# Mutating a nanobody against a Flavobacteriaceae Ig-like domain-containing protein

The nanobody covered a surface made of strands and the loops around them, on an Ig-like domain-containing protein from Flavobacteriaceae. An acidic loop lay beside a partly hydrophobic patch of strand residues bordered by arginines, with an aromatic patch completing the site. All structures and all gains or losses in binding were computed, and none was checked by experiment.

Target sequence: MKSLKKFMMLLLVLVLFTSGSCSDDDEFGPTLPPITQTGENTFGCYVDGKLLIPRDGTGTLHTQDKGVSFWGSPNQFEYNEISVRDFKTGNWGLLNLHIVDLHKNGKGSYTIYNSNCEDGIDAKENINITTRWLDSASGNLKWYCSVENGGTLTITRYDFENRIVSGTFNCTVQNRDDPSDRIEITEGRFDLKWDTVMYTNFP

Starting nanobody: QVQLVETGGGLVQPGGSLRLSCTASGFDTTRFGRTWYRQAPGKQRELVAVISSKGGVTNYTDSVRGRFTISRDNTKNMVYLQMNSLKPEDTAVYYCNVRLSDSWGQGTQVTVSS

This is the structural model for those sequences.
Amino acid sequence: MKSLKKFMMLLLVLVLFTSGSCSDDDEFGPTLPPITQTGENTFGCYVDGKLLIPRDGTGTLHTQDKGVSFWGSPNQFEYNEISVRDFKTGNWGLLNLHIVDLHKNGKGSYTIYNSNCEDGIDAKENINITTRWLDSASGNLKWYCSVENGGTLTITRYDFENRIVSGTFNCTVQNRDDPSDRIEITEGRFDLKWDTVMYTNFP
Amino acid sequence: QVQLVETGGGLVQPGGSLRLSCTASGFDTTRFGRTWYRQAPGKQRELVAVISSKGGVTNYTDSVRGRFTISRDNTKNMVYLQMNSLKPEDTAVYYCNVRLSDSWGQGTQVTVSS
Repeated sequence: MKSLKKFMMLLLVLVLFTSGSCSDDDEFGPTLPPITQTGENTFGCYVDGKLLIPRDGTGTLHTQDKGVSFWGSPNQFEYNEISVRDFKTGNWGLLNLHIVDLHKNGKGSYTIYNSNCEDGIDAKENINITTRWLDSASGNLKWYCSVENGGTLTITRYDFENRIVSGTFNCTVQNRDDPSDRIEITEGRFDLKWDTVMYTNFP
Repeated sequence: QVQLVETGGGLVQPGGSLRLSCTASGFDTTRFGRTWYRQAPGKQRELVAVISSKGGVTNYTDSVRGRFTISRDNTKNMVYLQMNSLKPEDTAVYYCNVRLSDSWGQGTQVTVSS
């Protein structure tokens, strides 16, 4: 009886710690993460005023539905990519940030240039953004890509030893199938530890 | 919706060659780049090679550059990875992907050992 009571107290404490009070904002859904440079494995922005944060899906035996993918070790390719997906909101939100020469240039401010919205590895050797959303009115996916001189990527920390890349960004993007349809990506921020982000949960 | 099947893996000796193939169905991939990734036990999945939608631009991770060649046949919705001069370090499960797709296949095992 005494050991069971102590065990139940430990379970209650563990539940309290694991369920721990989230910030006051948790009752109102997910929010934009703070800007940090400590490898917190965060990403967020607004796309046309709508919040985009990484949120894991259920996945399959062979497919991991991870909210963030970061491809890039130093000196493996001429570019790196941060791919972010929201598998939970039902809008099929995706953003891919294509970064050339990250390892060579490191910390700094860089112009975001145009992309043709097809593969992000087309003939442009530039930093570019592709974003995708389900248009609920038509039921079709809309694909947007960064325009020439469309924005700025600021790398606020690049740290190979600690495996950290952190930055902020904003960009004008244009619907690949309707040039009159332009929207803004605003308040972009990320703080990634690229050796751990693939194992981080994004509920 | 996208269904990906990798084939062509196997056991080879160092210095040998393999040709991997990938079919994609349920999705028109002609406007998308294609990629090969690999994952060795205990390591992160890494990008190996990419090819643009029309096949005119390719890139490779440094450890395979000059030894591996990615190609595609858009009429068959196929992408290939020709792997030459294989090394034990190339041992991994190899996956193909349609760029920015949310789907992966089961992969194909490549084992390079004497």

Residues are numbered sequentially along each chain, not by an antibody scheme. At the outset, the nanobody's CDR1 and CDR2 met the target's acidic loop around E118, D119 and I121, CDR3 lay across the strands, and the framework covered target W71 and F77. Each mutant was made from the best design so far, called the parent sequence, and compared with it.

## R31K/I51Q/S101N

R31K/I51Q/S101N was predicted to bind much more weakly. In the parent sequence, R31 of CDR1 formed salt bridges with target E118 and D177 while lying against target R176, despite their like charge. Lysine kept the charge but lacked the broad guanidinium group that may have suited this arrangement. I51 in CDR2 had only grazed target I121, and S101 in CDR3 had hydrogen-bonded to target R85 through its backbone. The mutant could not be placed reliably, so its contacts were unknown.

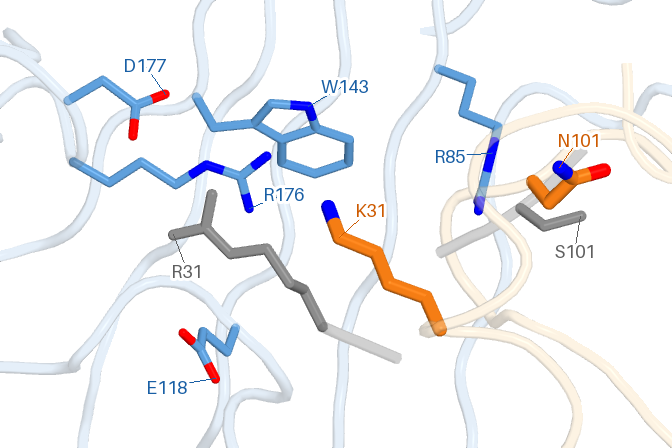
R31K and S101N overlaid on the parent pose near target R85, E118, R176 and D177, with old side chains gray, new ones orange and target residues blue. In every panel, a dashed line is a polar contact in that particular model; some don't hold up in repeat predictions, and the text doesn't count them.

## R31H/G33Y/S52H

Predicted binding was much weaker for R31H/G33Y/S52H. Histidine, shorter than arginine and mostly neutral, was a poor candidate to maintain the salt bridges at position 31. G33 in CDR1 had sat at the edge of target E118 and D119, and S52 in CDR2 against target I121. Rings at both small positions could have crowded the acidic loop, though no dependable pose emerged to show it.

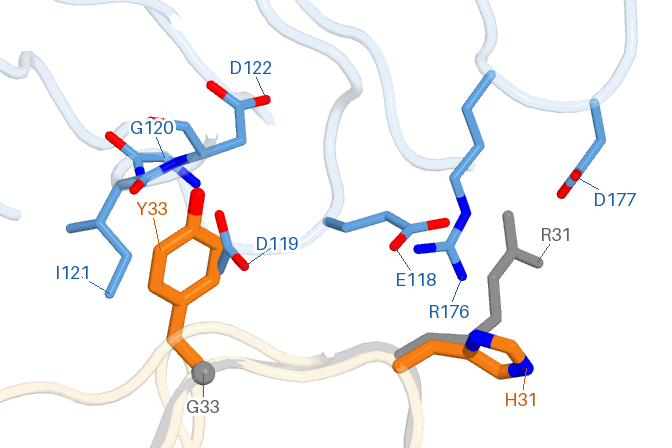
R31H and G33Y overlaid on the parent pose beside target E118, D119, R176 and D177.

## V50L/R99Y/D102N

With V50L/R99Y/D102N, predicted binding weakened sharply. In CDR3, R99 had paired with target E81, while D102 had paired with target R85 and R132 and rested against F87. Both charges were removed, and leucine enlarged V50, a CDR2 contact with target I121. Neutralizing an aspartate between two arginines was plausibly costly, but the binding mode was too uncertain to apportion blame.

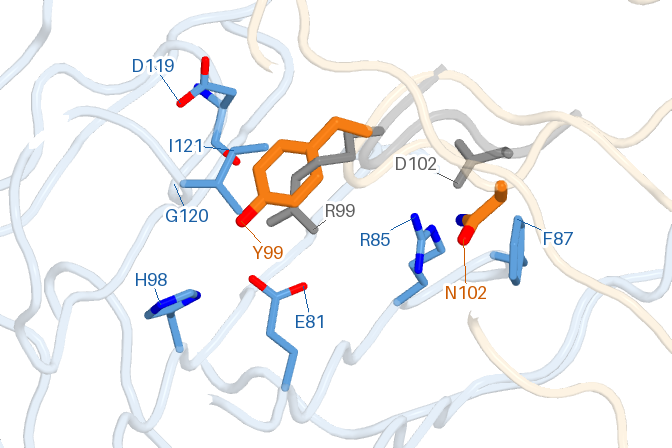
D102N and R99Y overlaid on the parent pose near target E81, R85, F87 and D119.

## V57K/R99M/L100K

V57K/R99M/L100K gave weaker predicted binding. L100 in CDR3 had nestled among target L94, N96, T130 and W143, whereas K100 lay against target D119, as though its charge favored the acidic loop over that largely nonpolar site. M99 lost the salt bridge to target E81 and only skimmed the loop.

The nanobody shifted as a whole. K57 in CDR2 gained a salt bridge to target E125 and closer contact with I121, and binder G33 and S53 hydrogen-bonded to target D122. These gains apparently fell short of the losses, which included R31's contacts with target R176 and D177 and F32's with target W143.

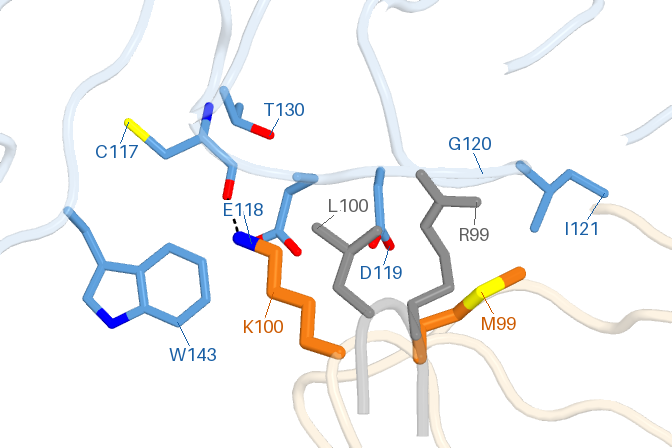
L100K and R99M shown with target D119, I121, T130 and W143.

## F32W/G33P

The CDR1 pair F32W/G33P made predicted binding much weaker. F32 had leaned on target W143, an aromatic contact that the larger tryptophan might not have fitted. Proline at 33 removed the backbone NH and glycine's flexibility next to target E118 and D119. Either could have distorted the loop, and the complex was left without a well-defined arrangement.

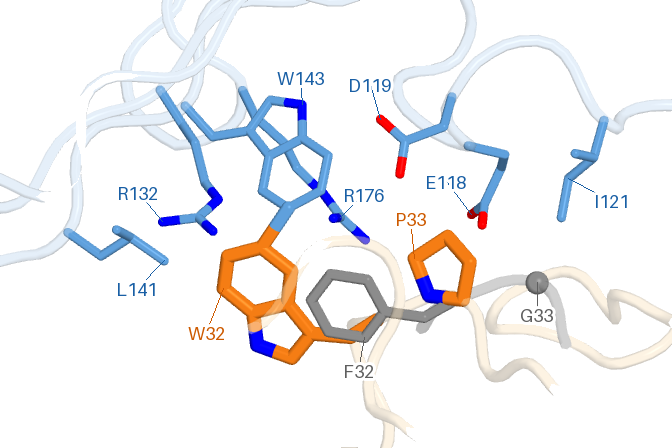
F32W and G33P shown with target E118, D119, W143 and R176.

## R31Y/S101T/S103G

For R31Y/S101T/S103G, predicted binding was weaker, and the pose was uncertain. Tyrosine could not replace R31's salt bridges to target E118 and D177, which offered the simplest explanation. The CDR3 mutations looked milder, since S101 had bonded to target R85 through its backbone and S103 had no persistent target contact, although glycine could have loosened the loop.

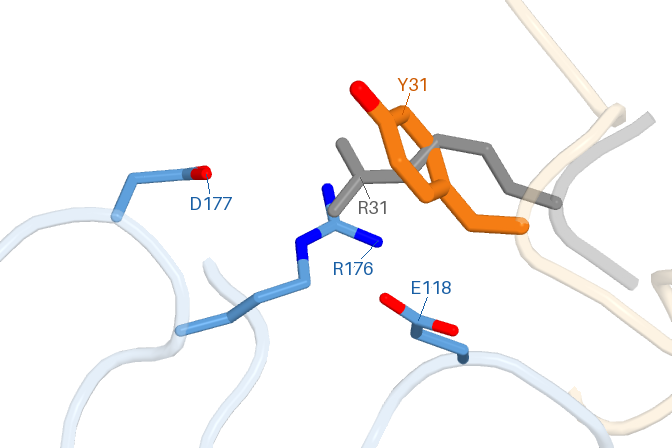
R31Y shown with target E118, R176 and D177.

## R31N/L100T

A large drop in predicted binding followed R31N/L100T. Asparagine had neither arginine's charge nor its reach toward target E118 and D177. Threonine, shorter and more polar than leucine, probably filled less of the space between target L94 and W143. With no trustworthy pose, the two effects remained inferences.

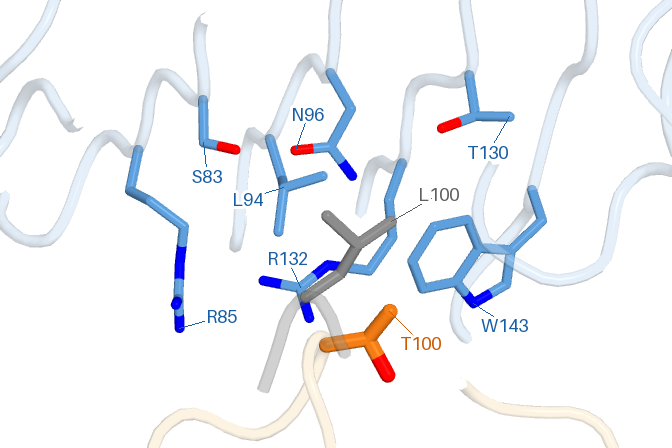
L100T shown with target L94, N96, T130 and W143.

## G33R/D102Y

G33R/D102Y was also much weaker in predicted binding. An arginine near target E118 and D119 made sense by charge, but it put a long side chain where there had been none. Tyrosine at 102 might have met target F87, yet it gave up the salt bridges to R85 and R132. The mutant found no convincing position on the target.

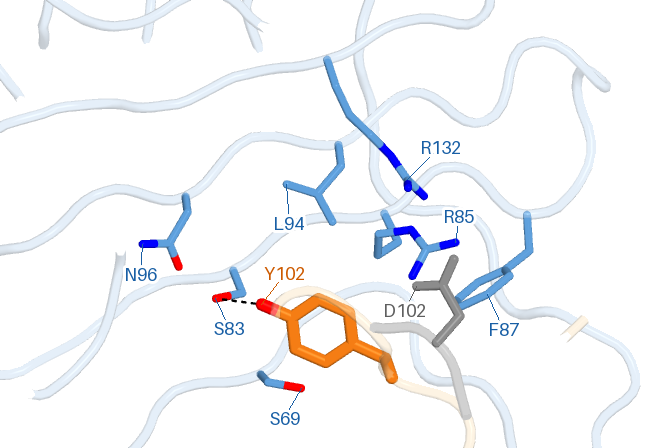
D102Y shown with target R85, F87 and R132.

## G33P/L100F

Combining G33P/L100F weakened predicted binding greatly and left the placement unresolved. Phenylalanine kept position 100 hydrophobic, but its flat, rigid ring may have fitted less well than leucine among target L94, N96, T130 and W143. The proline beside the target's acidic loop could equally have been responsible.

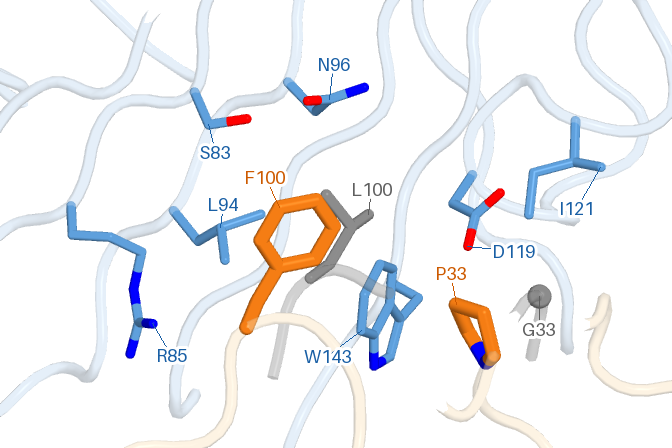
L100F and G33P shown with target L94, N96, D119 and W143.

## I51L/L100Q/S101N

I51L/L100Q/S101N was predicted to bind more weakly. Glutamine brought a polar amide to where leucine had met target L94 and W143, a likely penalty. The other mutations altered a marginal contact with target I121 and a residue that had held target R85 by its backbone. No reliable geometry was available to separate their effects.

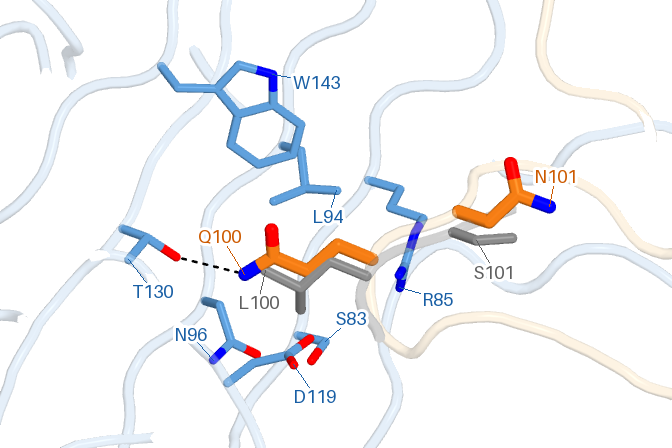
L100Q and S101N shown with target R85, L94, N96 and W143.

## S53N/N59R

Predicted binding was stronger with S53N/N59R, both in CDR2. N59 had scarcely reached target F77, E78 and Y79. The longer R59 lay against F77 and Y79 and formed salt bridges with target E78 and E125, its stem suiting the rings and its charged tip the carboxylates.

N53 kept serine's hydrogen bond to target E118 and its backbone bond to D119, but lost the side-chain bond to D119. The contacts thus pointed to R59 as the likelier source of the gain. Both mutations were carried into the new parent sequence.

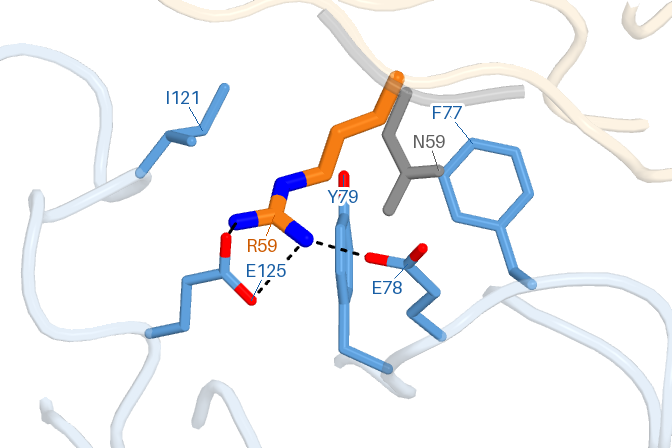
N59R shown with target F77, E78, Y79 and E125.

## F32Y/R99N

Against this new parent sequence, F32Y/R99N showed much weaker predicted binding and no settled pose. F32 had been only loosely in touch with target E118, D119 and R176 here, so its contacts did not explain why an added hydroxyl should matter. R99 had paired with target E81, lain along D119 and hydrogen-bonded to its backbone. Asparagine was probably too short to cover that surface.

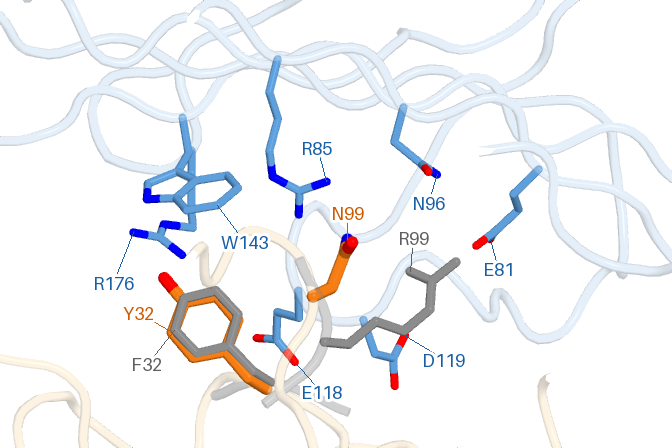
R99N and F32Y overlaid on the parent pose near target E81, E118, D119 and W143.

## R31H/G33Y/L100S

R31H/G33Y/L100S cut predicted binding severely. Histidine put R31's salt bridge to target D177 at risk, and tyrosine again added bulk beside target E118 and D119. Serine removed most of the side chain with which L100 had touched target N96, T130 and W143. Any of these might have accounted for the poorly defined complex.

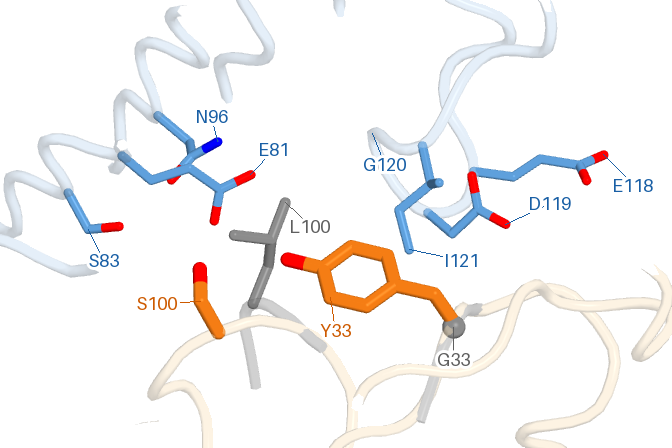
L100S and G33Y overlaid on the parent pose near target N96, E118, D119 and I121.

## N53S/R99W/S101T

N53S/R99W/S101T strengthened predicted binding. W99 gave up arginine's salt bridge to target E81 and its hydrogen bond to the D119 backbone, and instead lay against target E118, D119, G120 and T130. A broad indole seemingly suited this stretch, where glycine left the backbone exposed. The restored S53 regained its side-chain bond to target D119 and rested against E118.

Nearby, binder G33 formed a backbone-to-backbone hydrogen bond with target E118, R31 moved against the same residue, and framework L47 gained contact with target W71. T101 only brushed target R85, and the backbones of residues 100 and 101 no longer bonded to it. No mutation could be credited alone, and all three entered the parent sequence alongside R59.

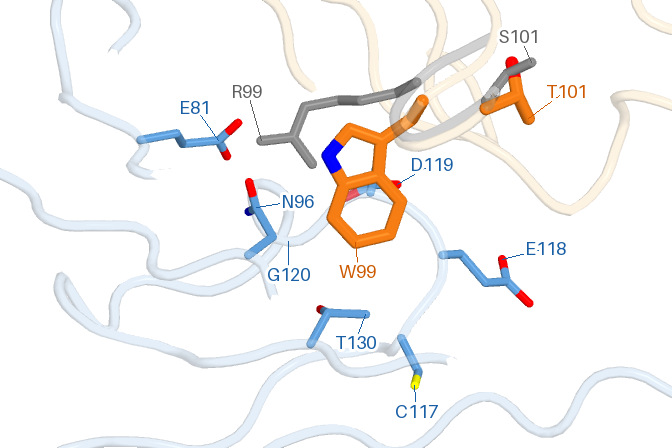
R99W and S101T shown with target E81, E118, D119, G120 and T130.

## L100F/D102V

Predicted binding became much weaker with L100F/D102V. In the updated parent sequence, L100 sat among target L94, N96, T130 and W143, with its backbone bonded to R132. Phenylalanine changed that fit, while valine left target R85 and R132 without D102's countercharge. Greater hydrophobicity evidently did not compensate, although no firm pose showed why.

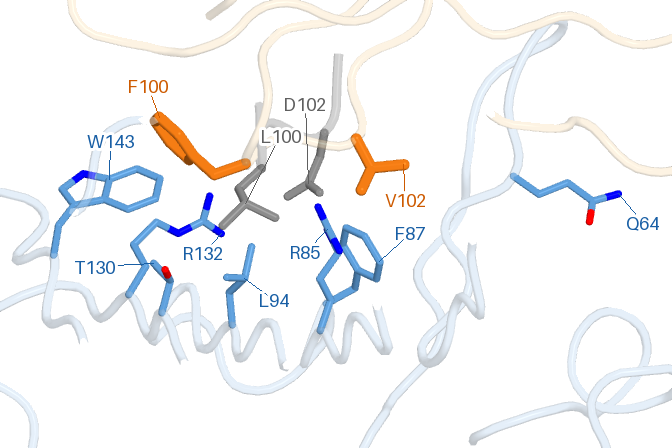
L100F and D102V overlaid on the parent pose near target R85, F87, R132 and W143.

## F32H/R59N/L100K

F32H/R59N/L100K lost a great deal of predicted binding strength. Histidine and lysine made both of these contacts with target W143 more polar. Returning to N59 withdrew the long side chain that had lain along target F77, E78 and Y79 and paired with E78. The mutant's orientation on the target remained doubtful.

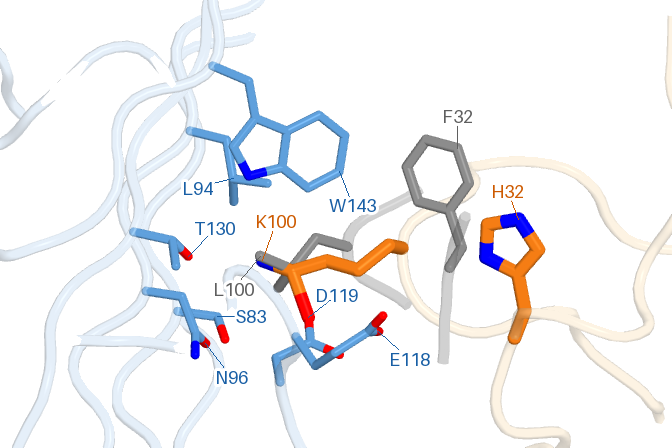
L100K and F32H shown with target L94, E118, D119 and W143.

## R31S/G33Y/R59Y

For R31S/G33Y/R59Y, predicted binding was far weaker, with no credible pose. Serine removed R31's pairing with target E118 and D177, and tyrosine at 59 offered a ring for target F77 and Y79 but no charge for E78. Because G33 was by then bonded backbone to backbone with target E118, there was probably little room for tyrosine there.

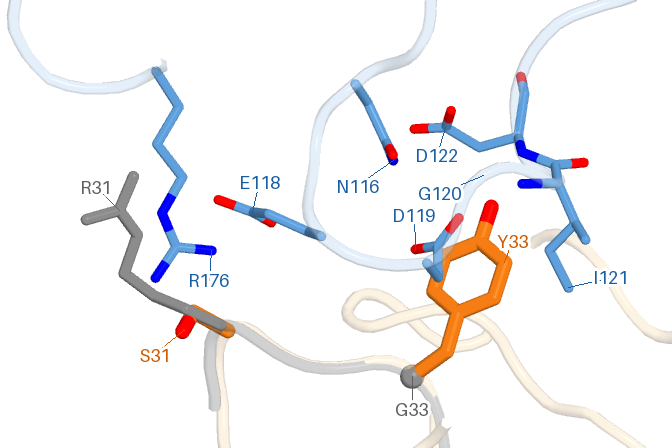
R31S and G33Y overlaid on the parent pose near target E118, D119 and R176.

## F32L/S52M/L100Y

F32L/S52M/L100Y was predicted to bind much more weakly. The mutations swapped aromatic and aliphatic character between the two residues touching target W143, and replaced the compact S52 with a long methionine beside target I121. Shape may have mattered more than hydrophobicity at these sites, but the pose was too ambiguous to confirm it.

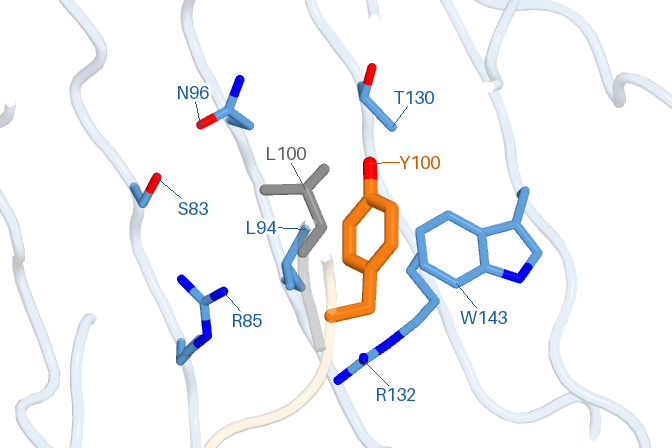
L100Y shown with target L94, N96, T130, R132 and W143.

## The resulting design and the target's preferences

The best design was the mutant produced by N53S/R99W/S101T. With position 53 back to serine, it differed from the start by N59R/R99W/S101T. Its predicted binding was much stronger than the starting nanobody's, and its interface was modelled with moderate confidence.

Final nanobody: QVQLVETGGGLVQPGGSLRLSCTASGFDTTRFGRTWYRQAPGKQRELVAVISSKGGVTRYTDSVRGRFTISRDNTKNMVYLQMNSLKPEDTAVYYCNVWLTDSWGQGTQVTVSS

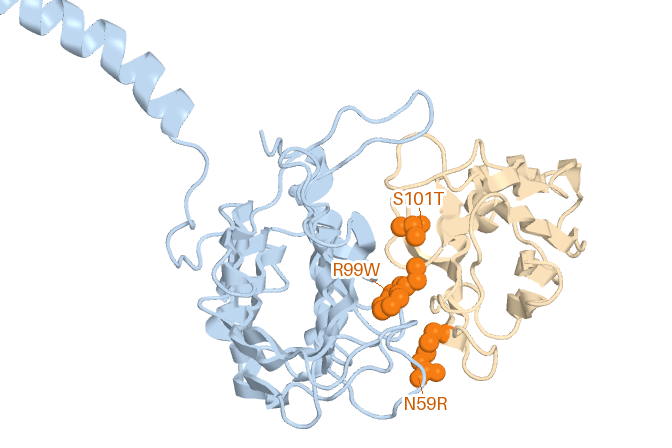
The whole final complex, with the target pale blue, the nanobody pale orange and the side chains that differ from the start as orange spheres.

Around the target's acidic loop, the predictions favored positive residues at the edges, with R31 reaching target E118 and D177 and K54 reaching E118. Close to the loop they favored small residues, G33, S52 and S53, together with the broad ring of W99. Tyrosine, methionine and asparagine at 99 appeared only in mutants with weaker predicted binding.

On the target's strands, the predictions favored the branched, nonpolar L100 between L94 and W143, the aromatic F32 against W143, and the acidic D102 between R85 and R132. Target F77, E78 and Y79 were best matched by the long, positive R59. The unmutated framework completed the interface, with Y37 and L47 on target W71, R65 paired with target E78, and Q44 against target M198 and Y199.

Because mutations always came in groups, the warnings rested on recurring patterns. The predictions argued against replacing R31 or F32, putting bulk or proline at 33, enlarging 52, neutralizing 102, and exchanging L100 for a polar, charged or aromatic residue.